Student: The target is a KTSC domain-containing protein from Bradyrhizobium: MRSSSVSAVGYDDQAKVLAVQFVNGSEYHYLAVPKPLFEGLKAAPSVGTYLNAYIKDAGYQFRRVR

The starting binder is a nanobody: EVQLVESGGGLVQPGGSLRLSCAASRFNIRNYEMYWVRQAPGKGLEWVSHISRDGYYTKYPDSVKGRFTISRDNAKNTLYLQMNSLRPEDTAVYYCAAQQLRRIGFFIIPLGSYRGQGTLVTVSS

A model of the two together, with the target as the first chain:
């Protein structure tokens, strides 16, 4: 079962910004996210579970952009 | 029942080598981006390697670059990780993962994934 409502992810390697789109239409940008974390997110069995454990709960600053 | 089964883990001395295998059943890995990830005791899940569907592109974090080599044999439906110059910090359970991803411009849509049960690698004198 997918534990999250993540519909898409993107990564700006130059800015170190992780963009996450949710199925409800919202979009968040997480700042200063290292590229290896984005690679781990892509490799994870659940993108939402990984996001929560290693990005949200890790305390990366974020901005809702939509 | 779709399965990924890792093997080849074990105890090895620092500086040694191991080759991990990941055999897939009931789906074809040729349609999947393939990854190795690992989890050391008390640590989170760490990405270790990625290989594209056709095997042309491979990628590694700095922590293993130059020491680890990912490869795939789509005809045998098997993924490999050659680990050389092993260090105690490489001790972890290693998992093989298959990801089906669609890129639409800047964004990547996860379409489905599988992960194995893992194989333990211990690097110790």
């Amino acid at each position: 079962m997918r534990s999250s409502s993540v519909s898409a992810v993107g990564y700006d390697d130059q800015a170190k910004v992780l963009a996450v789109q949710f199925v409800n239409g919202s979009e968040y940008h997480y700042l200063a996210v290292p590229k290896p974390l984005f690679e781990g997110l892509k490799a994870a069995p659940s993108v939402g579970t990984y996001l929560n454990a290693y990005i949200k709960d890790a305390g990366y600053q974020f901005r809702r952009v939509r | 029942e779709v399965q990924l089964v890792e093997s080849g883990g074990g105890l090895v001395q620092p500086g040694g080598s191991l080759r991990l295998s990941c055999a897939a059943s009931r789906f074809n890995i040729r349609n999947y981006e393939m990854y190795w990830v690992r989890q050391a005791p008390g640590k989170g899940l760490e990405w270790v390697s990625h290989i594209s569907r056709d095997g042309y592109y491979t990628k590694y974090p700095d922590s293993v670059k130059g020491r680890f080599t990912i490869s795939r044999d789509n005809a045998k439906n098997t993924l490999y990780l050659q680990m050389n110059s092993l260090r105690p910090e490489d001790t972890a359970v290693y998992y093989c993962a298959a990801q089906q991803l669609r890129r639409i411009g800047f964004f990547i849509i996860p379409l489905g994934s599988y992960r194995g049960q893992g194989t333990l690698v211990t690097v110790s004198s």

How does it sit on the target?

Tutor: All structures and binding effects here are computed rather than measured. Numbering is sequential along each chain, not by an antibody scheme.

The binder's CDR3 loop lays Phe106 and Phe107 on the target's strands, while its Ile108 makes a backbone hydrogen bond with target Val9. Binder Tyr35, Gln99 and Leu101 gather at the end of a helix, around target Lys42 and Ala43, and binder Trp47 and Lys59 meet Glu39 earlier in that helix. From the framework, Leu45 and Arg115 rest on target Tyr54 and Pro45, respectively.

Student: With that as the baseline, what does the mutation L111P do in CDR3?

Tutor: Binder Leu111 has no lasting contact with the target. Proline is predicted to be strongly deleterious, and the candidate has no reliable binding arrangement. Proline restricts the backbone, so it may disturb a loop shape that leucine supports.

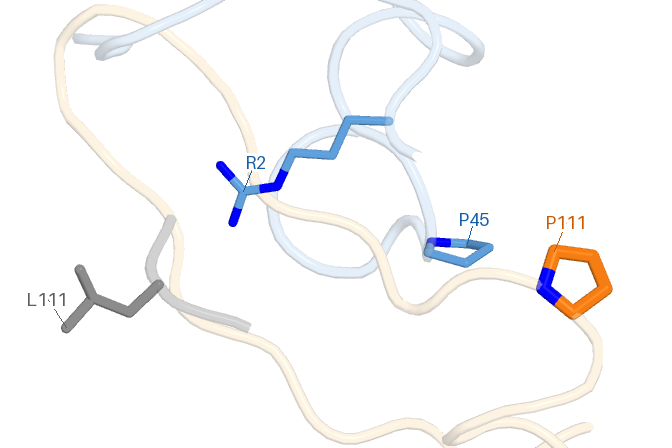
L111P overlaid on the baseline pose, with the old side chain gray, the new one orange, and target Arg2 and Pro45 blue. In every panel, a dashed line is a polar contact in that particular model; a bond that most other predictions lack is treated as absent in the text.

Student: What about Q99F, also in CDR3?

Tutor: Binder Gln99 lies against target Lys42 and Ala43 and hydrogen-bonds to their backbone and that of Ala44. Predicted affinity decreases sharply with phenylalanine, and the binder cannot be placed with confidence. Helix ends expose backbone groups that an amide can satisfy and a phenyl ring cannot, which probably explains the loss.

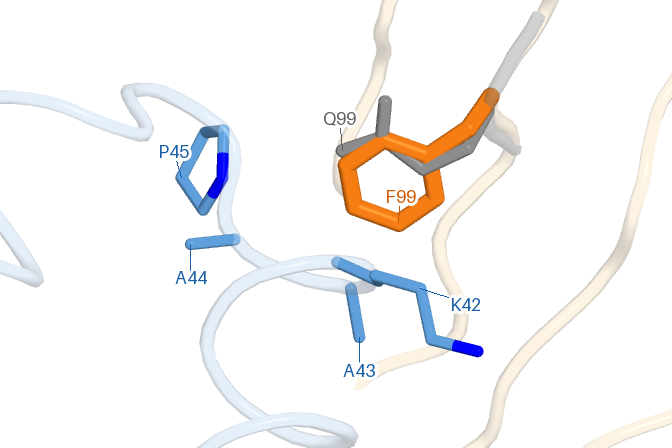
Q99F overlaid on the baseline pose, beside target Lys42, Ala43, Ala44 and Pro45.

Student: Binder Pro110, in CDR3, touches target Val47. How does P110Y fare?

Tutor: It is expected to reduce affinity. Tyrosine reaches target Val6, Val9, Lys42 and Val47 and hydrogen-bonds to the backbone of Leu41. However, binder Lys59 loses its salt bridge to target Glu39, and binder Ser113 its hydrogen bond to the backbone of target Pro45. Accommodating the rigid ring may shift the rest of the interface.

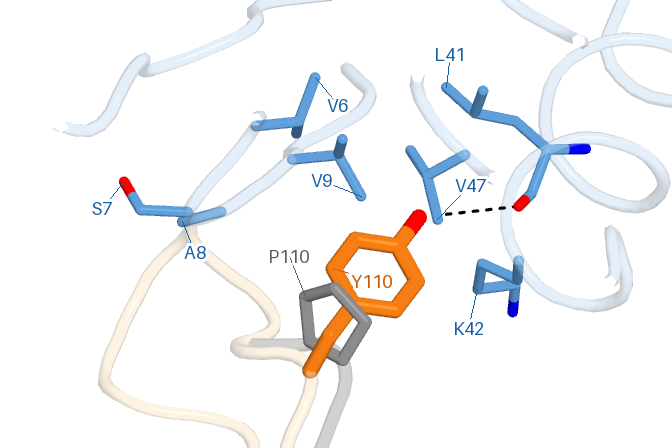
P110Y among target residues including Val6, Val9, Leu41, Lys42 and Val47.

Student: And G112Y, further along the loop?

Tutor: Binder Gly112 makes no regular target contact. Tyrosine is predicted to be highly deleterious, leaving the pose uncertain. The loop may need glycine's small size or backbone freedom here.

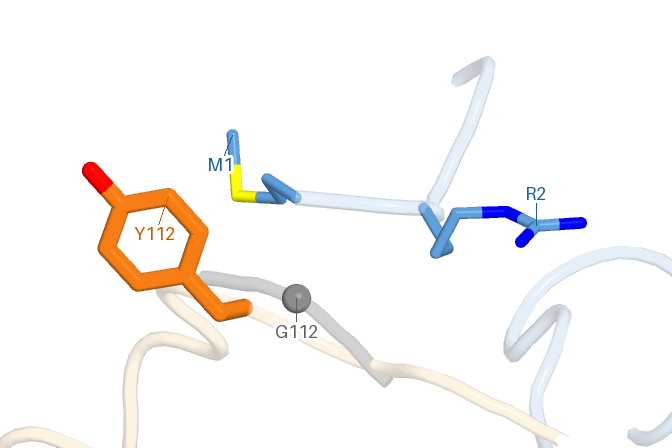
G112Y with target Met1 and Arg2.

Student: What happens with I108W?

Tutor: Binder Ile108 pairs its backbone with that of target Val9, in a strand. Predicted affinity decreases, and no dependable pose emerges. Although that bond uses only main-chain atoms, a bulky indole could keep the two backbones from lining up.

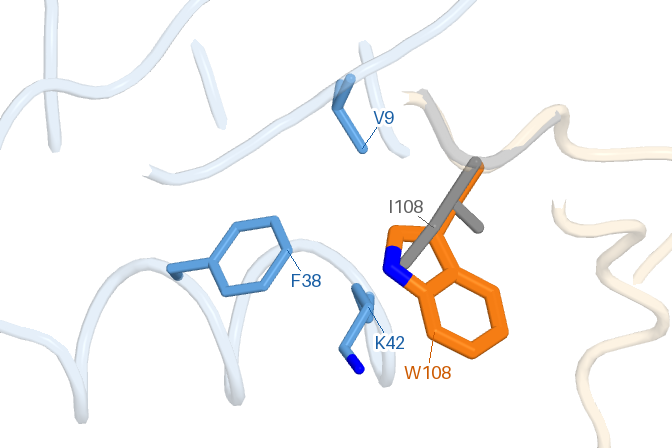
I108W with target Val9, Phe38 and Lys42.

Student: Its neighbour Phe107 covers target Ala8, Val9, Gly10, Ala19 and Gln21. What does F107K do?

Tutor: It is expected to reduce affinity greatly, and the binder's placement becomes unclear. Those mostly small residues offer a surface suited to a flat, nonpolar ring. Lysine probably covers it poorly, and its charge is costly to bury.

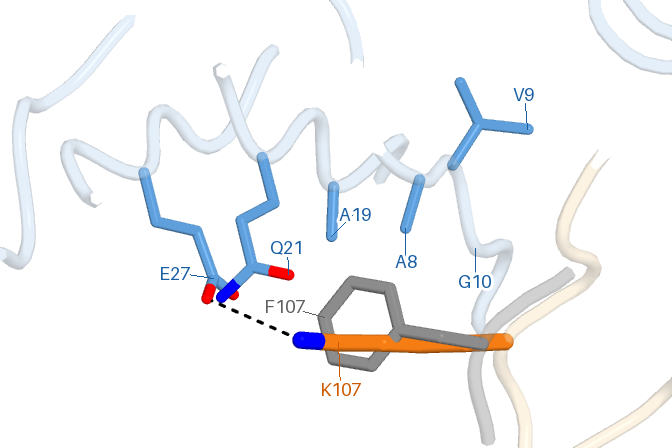
F107K with target Ala8, Val9, Gly10, Ala19, Gln21 and Glu27.

Student: How about K59H, in CDR2?

Tutor: Binder Lys59 forms a salt bridge with target Glu39, though it also lies near the like-charged target Lys35. Histidine brings a large decrease in predicted affinity, with no trustworthy pose. Being shorter and mostly uncharged, it likely cannot maintain the bridge.

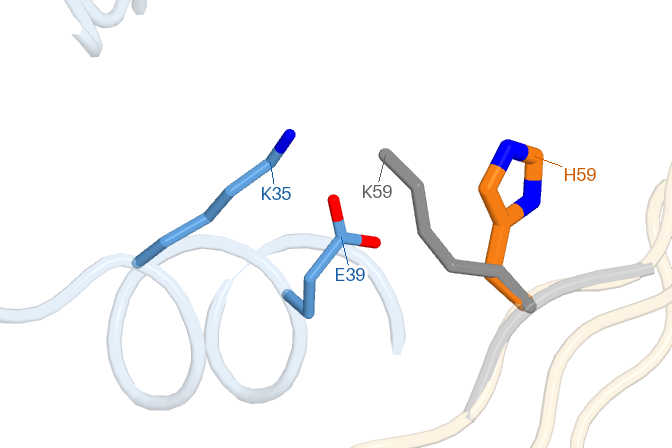
K59H overlaid on the baseline pose, near target Lys35 and Glu39.

Student: Back at binder Leu111, which lacks a steady target partner, what does L111E give?

Tutor: Glutamate is predicted to be severely deleterious, and the binding geometry is unresolved. Target contacts don't explain this. Since proline and glutamate both fare badly, leucine may provide hydrophobic support within the binder itself.

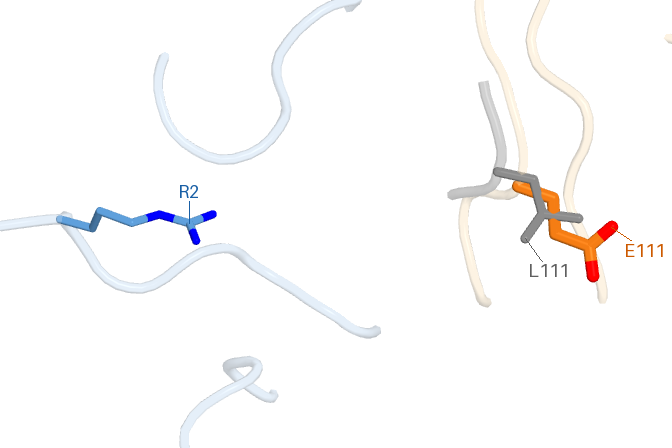
L111E with target Arg2.

Student: Binder Leu101, in CDR3, leans on target Lys42. What about L101Q?

Tutor: Predicted affinity increases, and this candidate becomes the baseline. Gln101 hydrogen-bonds to the backbone of target Lys42. The helix end seems to prefer an amide partner to leucine's purely nonpolar touch.

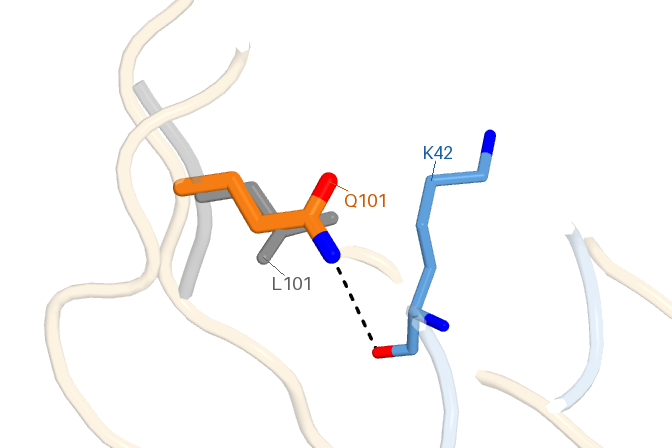
L101Q with target Lys42.

Student: What does I104R do on that background?

Tutor: Binder Ile104, in CDR3, has no persistent contact with the target. The mutation is predicted to be beneficial and joins L101Q in the baseline. Arg104 has no persistent contact either, so the interface offers no direct explanation. A charged residue may simply suit this spot if it faces solvent.

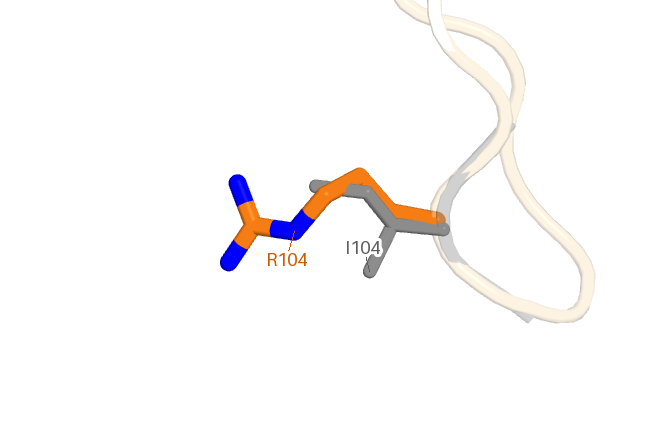
I104R, with no target residue close enough to draw.

Student: And Q101R, replacing the glutamine that bonds to the backbone of target Lys42?

Tutor: Predicted affinity decreases steeply, so Gln101 stays. The candidate has no convincing pose. Arginine can donate hydrogen bonds too, but it is longer and brings positive charge toward a lysine, which may be why it does worse than either leucine or glutamine.

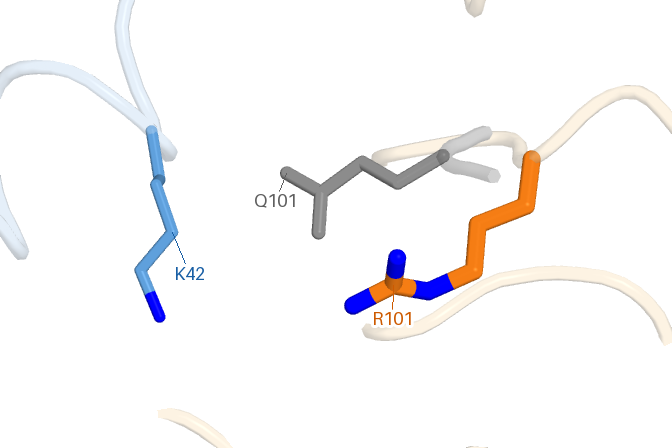
Q101R overlaid on the baseline pose, beside target Lys42.

Student: Binder Ile109, in CDR3, only grazes target Ser7 and Ala8. How does I109N turn out?

Tutor: It is predicted to be strongly deleterious, and where the binder sits becomes doubtful. Such light contacts hardly account for that. Isoleucine may instead brace the loop beside the backbone pairing at binder Ile108.

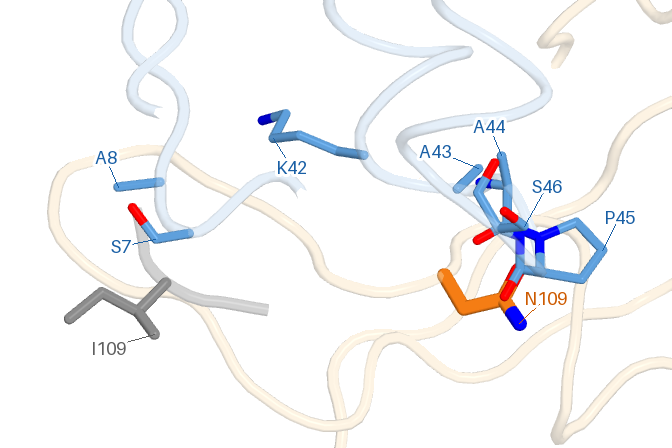
I109N overlaid on the baseline pose, with target Ser7, Ala8 and Lys42 through Ser46.

Student: What about I109T, at the same lightly touching position?

Tutor: Threonine is also expected to reduce affinity greatly, again without a reliable pose. It keeps isoleucine's branching near the backbone but is smaller and more polar. Together, the two candidates suggest that this position needs hydrophobic bulk.

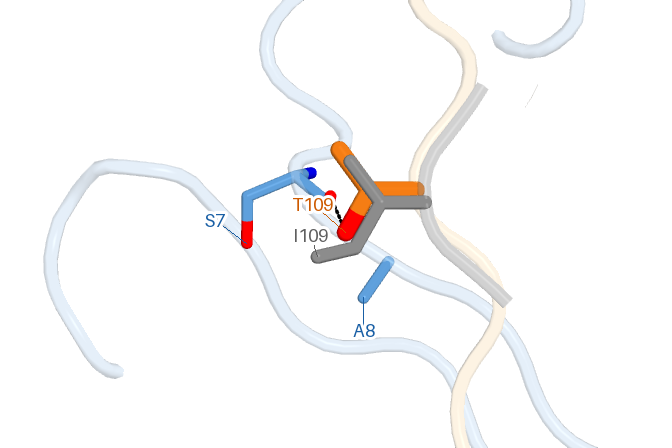
I109T with target Ser7 and Ala8.

Student: In CDR1, binder Tyr35 rests against target Lys42 and Ala43. What does Y35F do?

Tutor: Predicted affinity decreases. Phenylalanine touches the same residues, so the contacts don't reveal why. The missing hydroxyl may help position the ring or neighbouring binder groups.

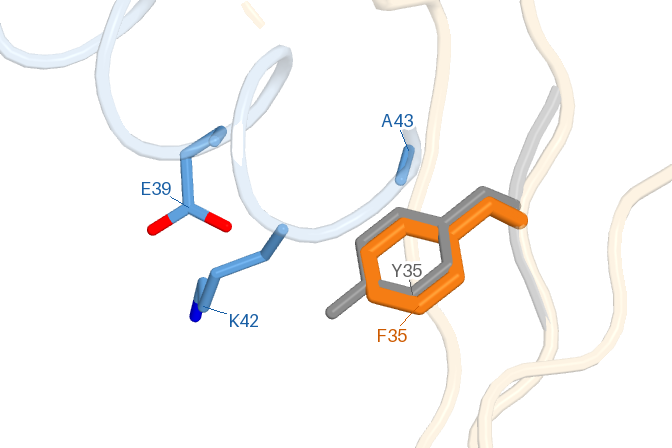
Y35F with target Glu39, Lys42 and Ala43.

Student: Returning to binder Pro110 and its contact with target Val47, how does P110M fare?

Tutor: It is expected to enhance affinity and is carried into the baseline. Met110 nestles against target Val9 and Lys42, and its backbone hydrogen-bonds with that of target Ser7. Replacing proline frees a backbone NH, which may extend the pairing along the strand. Tyrosine has that NH too, so methionine's slimmer, flexible side chain probably matters as well.

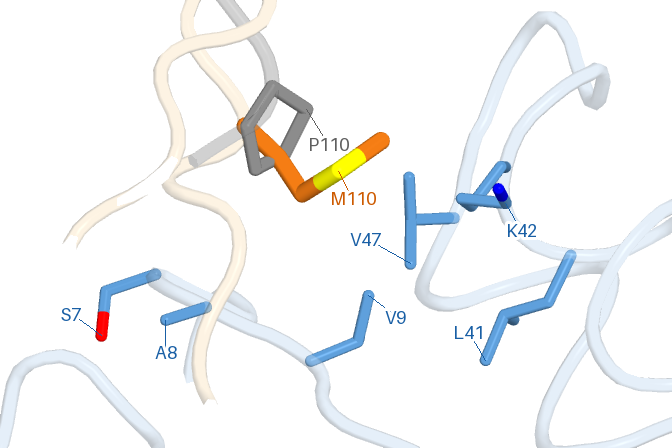
P110M among target Ser7, Ala8, Val9, Leu41, Lys42 and Val47.

Student: And N28P, in CDR1?

Tutor: Binder Asn28 has no stable target contact. The mutation is predicted to be neutral, and the baseline keeps asparagine. Pro28 doesn't engage the target either, and this part of the loop appears to tolerate its stiffness.

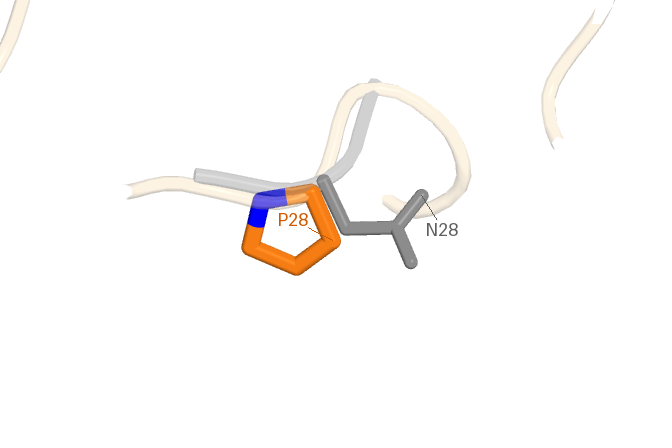
N28P, with no target residue near enough to show.

Student: Which design comes out best overall?

Tutor: The one carrying L101Q, I104R and P110M: EVQLVESGGGLVQPGGSLRLSCAASRFNIRNYEMYWVRQAPGKGLEWVSHISRDGYYTKYPDSVKGRFTISRDNAKNTLYLQMNSLRPEDTAVYYCAAQQQRRRGFFIIMLGSYRGQGTLVTVSS

Its predicted affinity is far higher than the starting design's, and its interface is modelled with confidence.

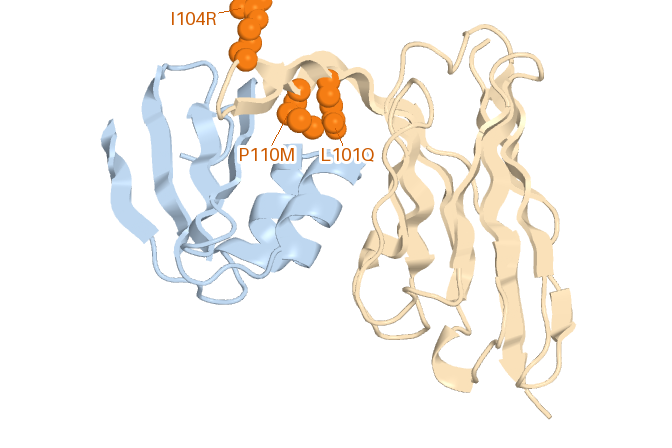
The whole final complex, with the target pale blue, the binder pale orange, and the side chains changed by L101Q, I104R and P110M as orange spheres.

Student: So what does this target want from a binder?

Tutor: Along the target's strands, the predictions favor nonpolar cover and backbone pairing. That means binder Phe107 over the patch around target Gly10, Ile108 paired with target Val9, and a flexible Met110 paired with target Ser7. At the helix end, they favor neutral amides, binder Gln99 and Gln101, bonding to the backbone around target Lys42, with binder Tyr35 keeping its hydroxyl. Target Glu39 appears to want the long, positive side chain of binder Lys59. Binder Leu45, Trp47, Phe106, Ser113 and Arg115 also make contacts, but no candidate tests them.

Within CDR3, the predictions favor arginine at 104, hydrophobic Ile109 and Leu111, and glycine at 112, although these touch the target little or not at all. They argue against aromatic rings at binder positions 99, 108, 110 and 112, positive charge at 101 or 107, histidine at 59, small polar residues at 109, and proline or glutamate at 111.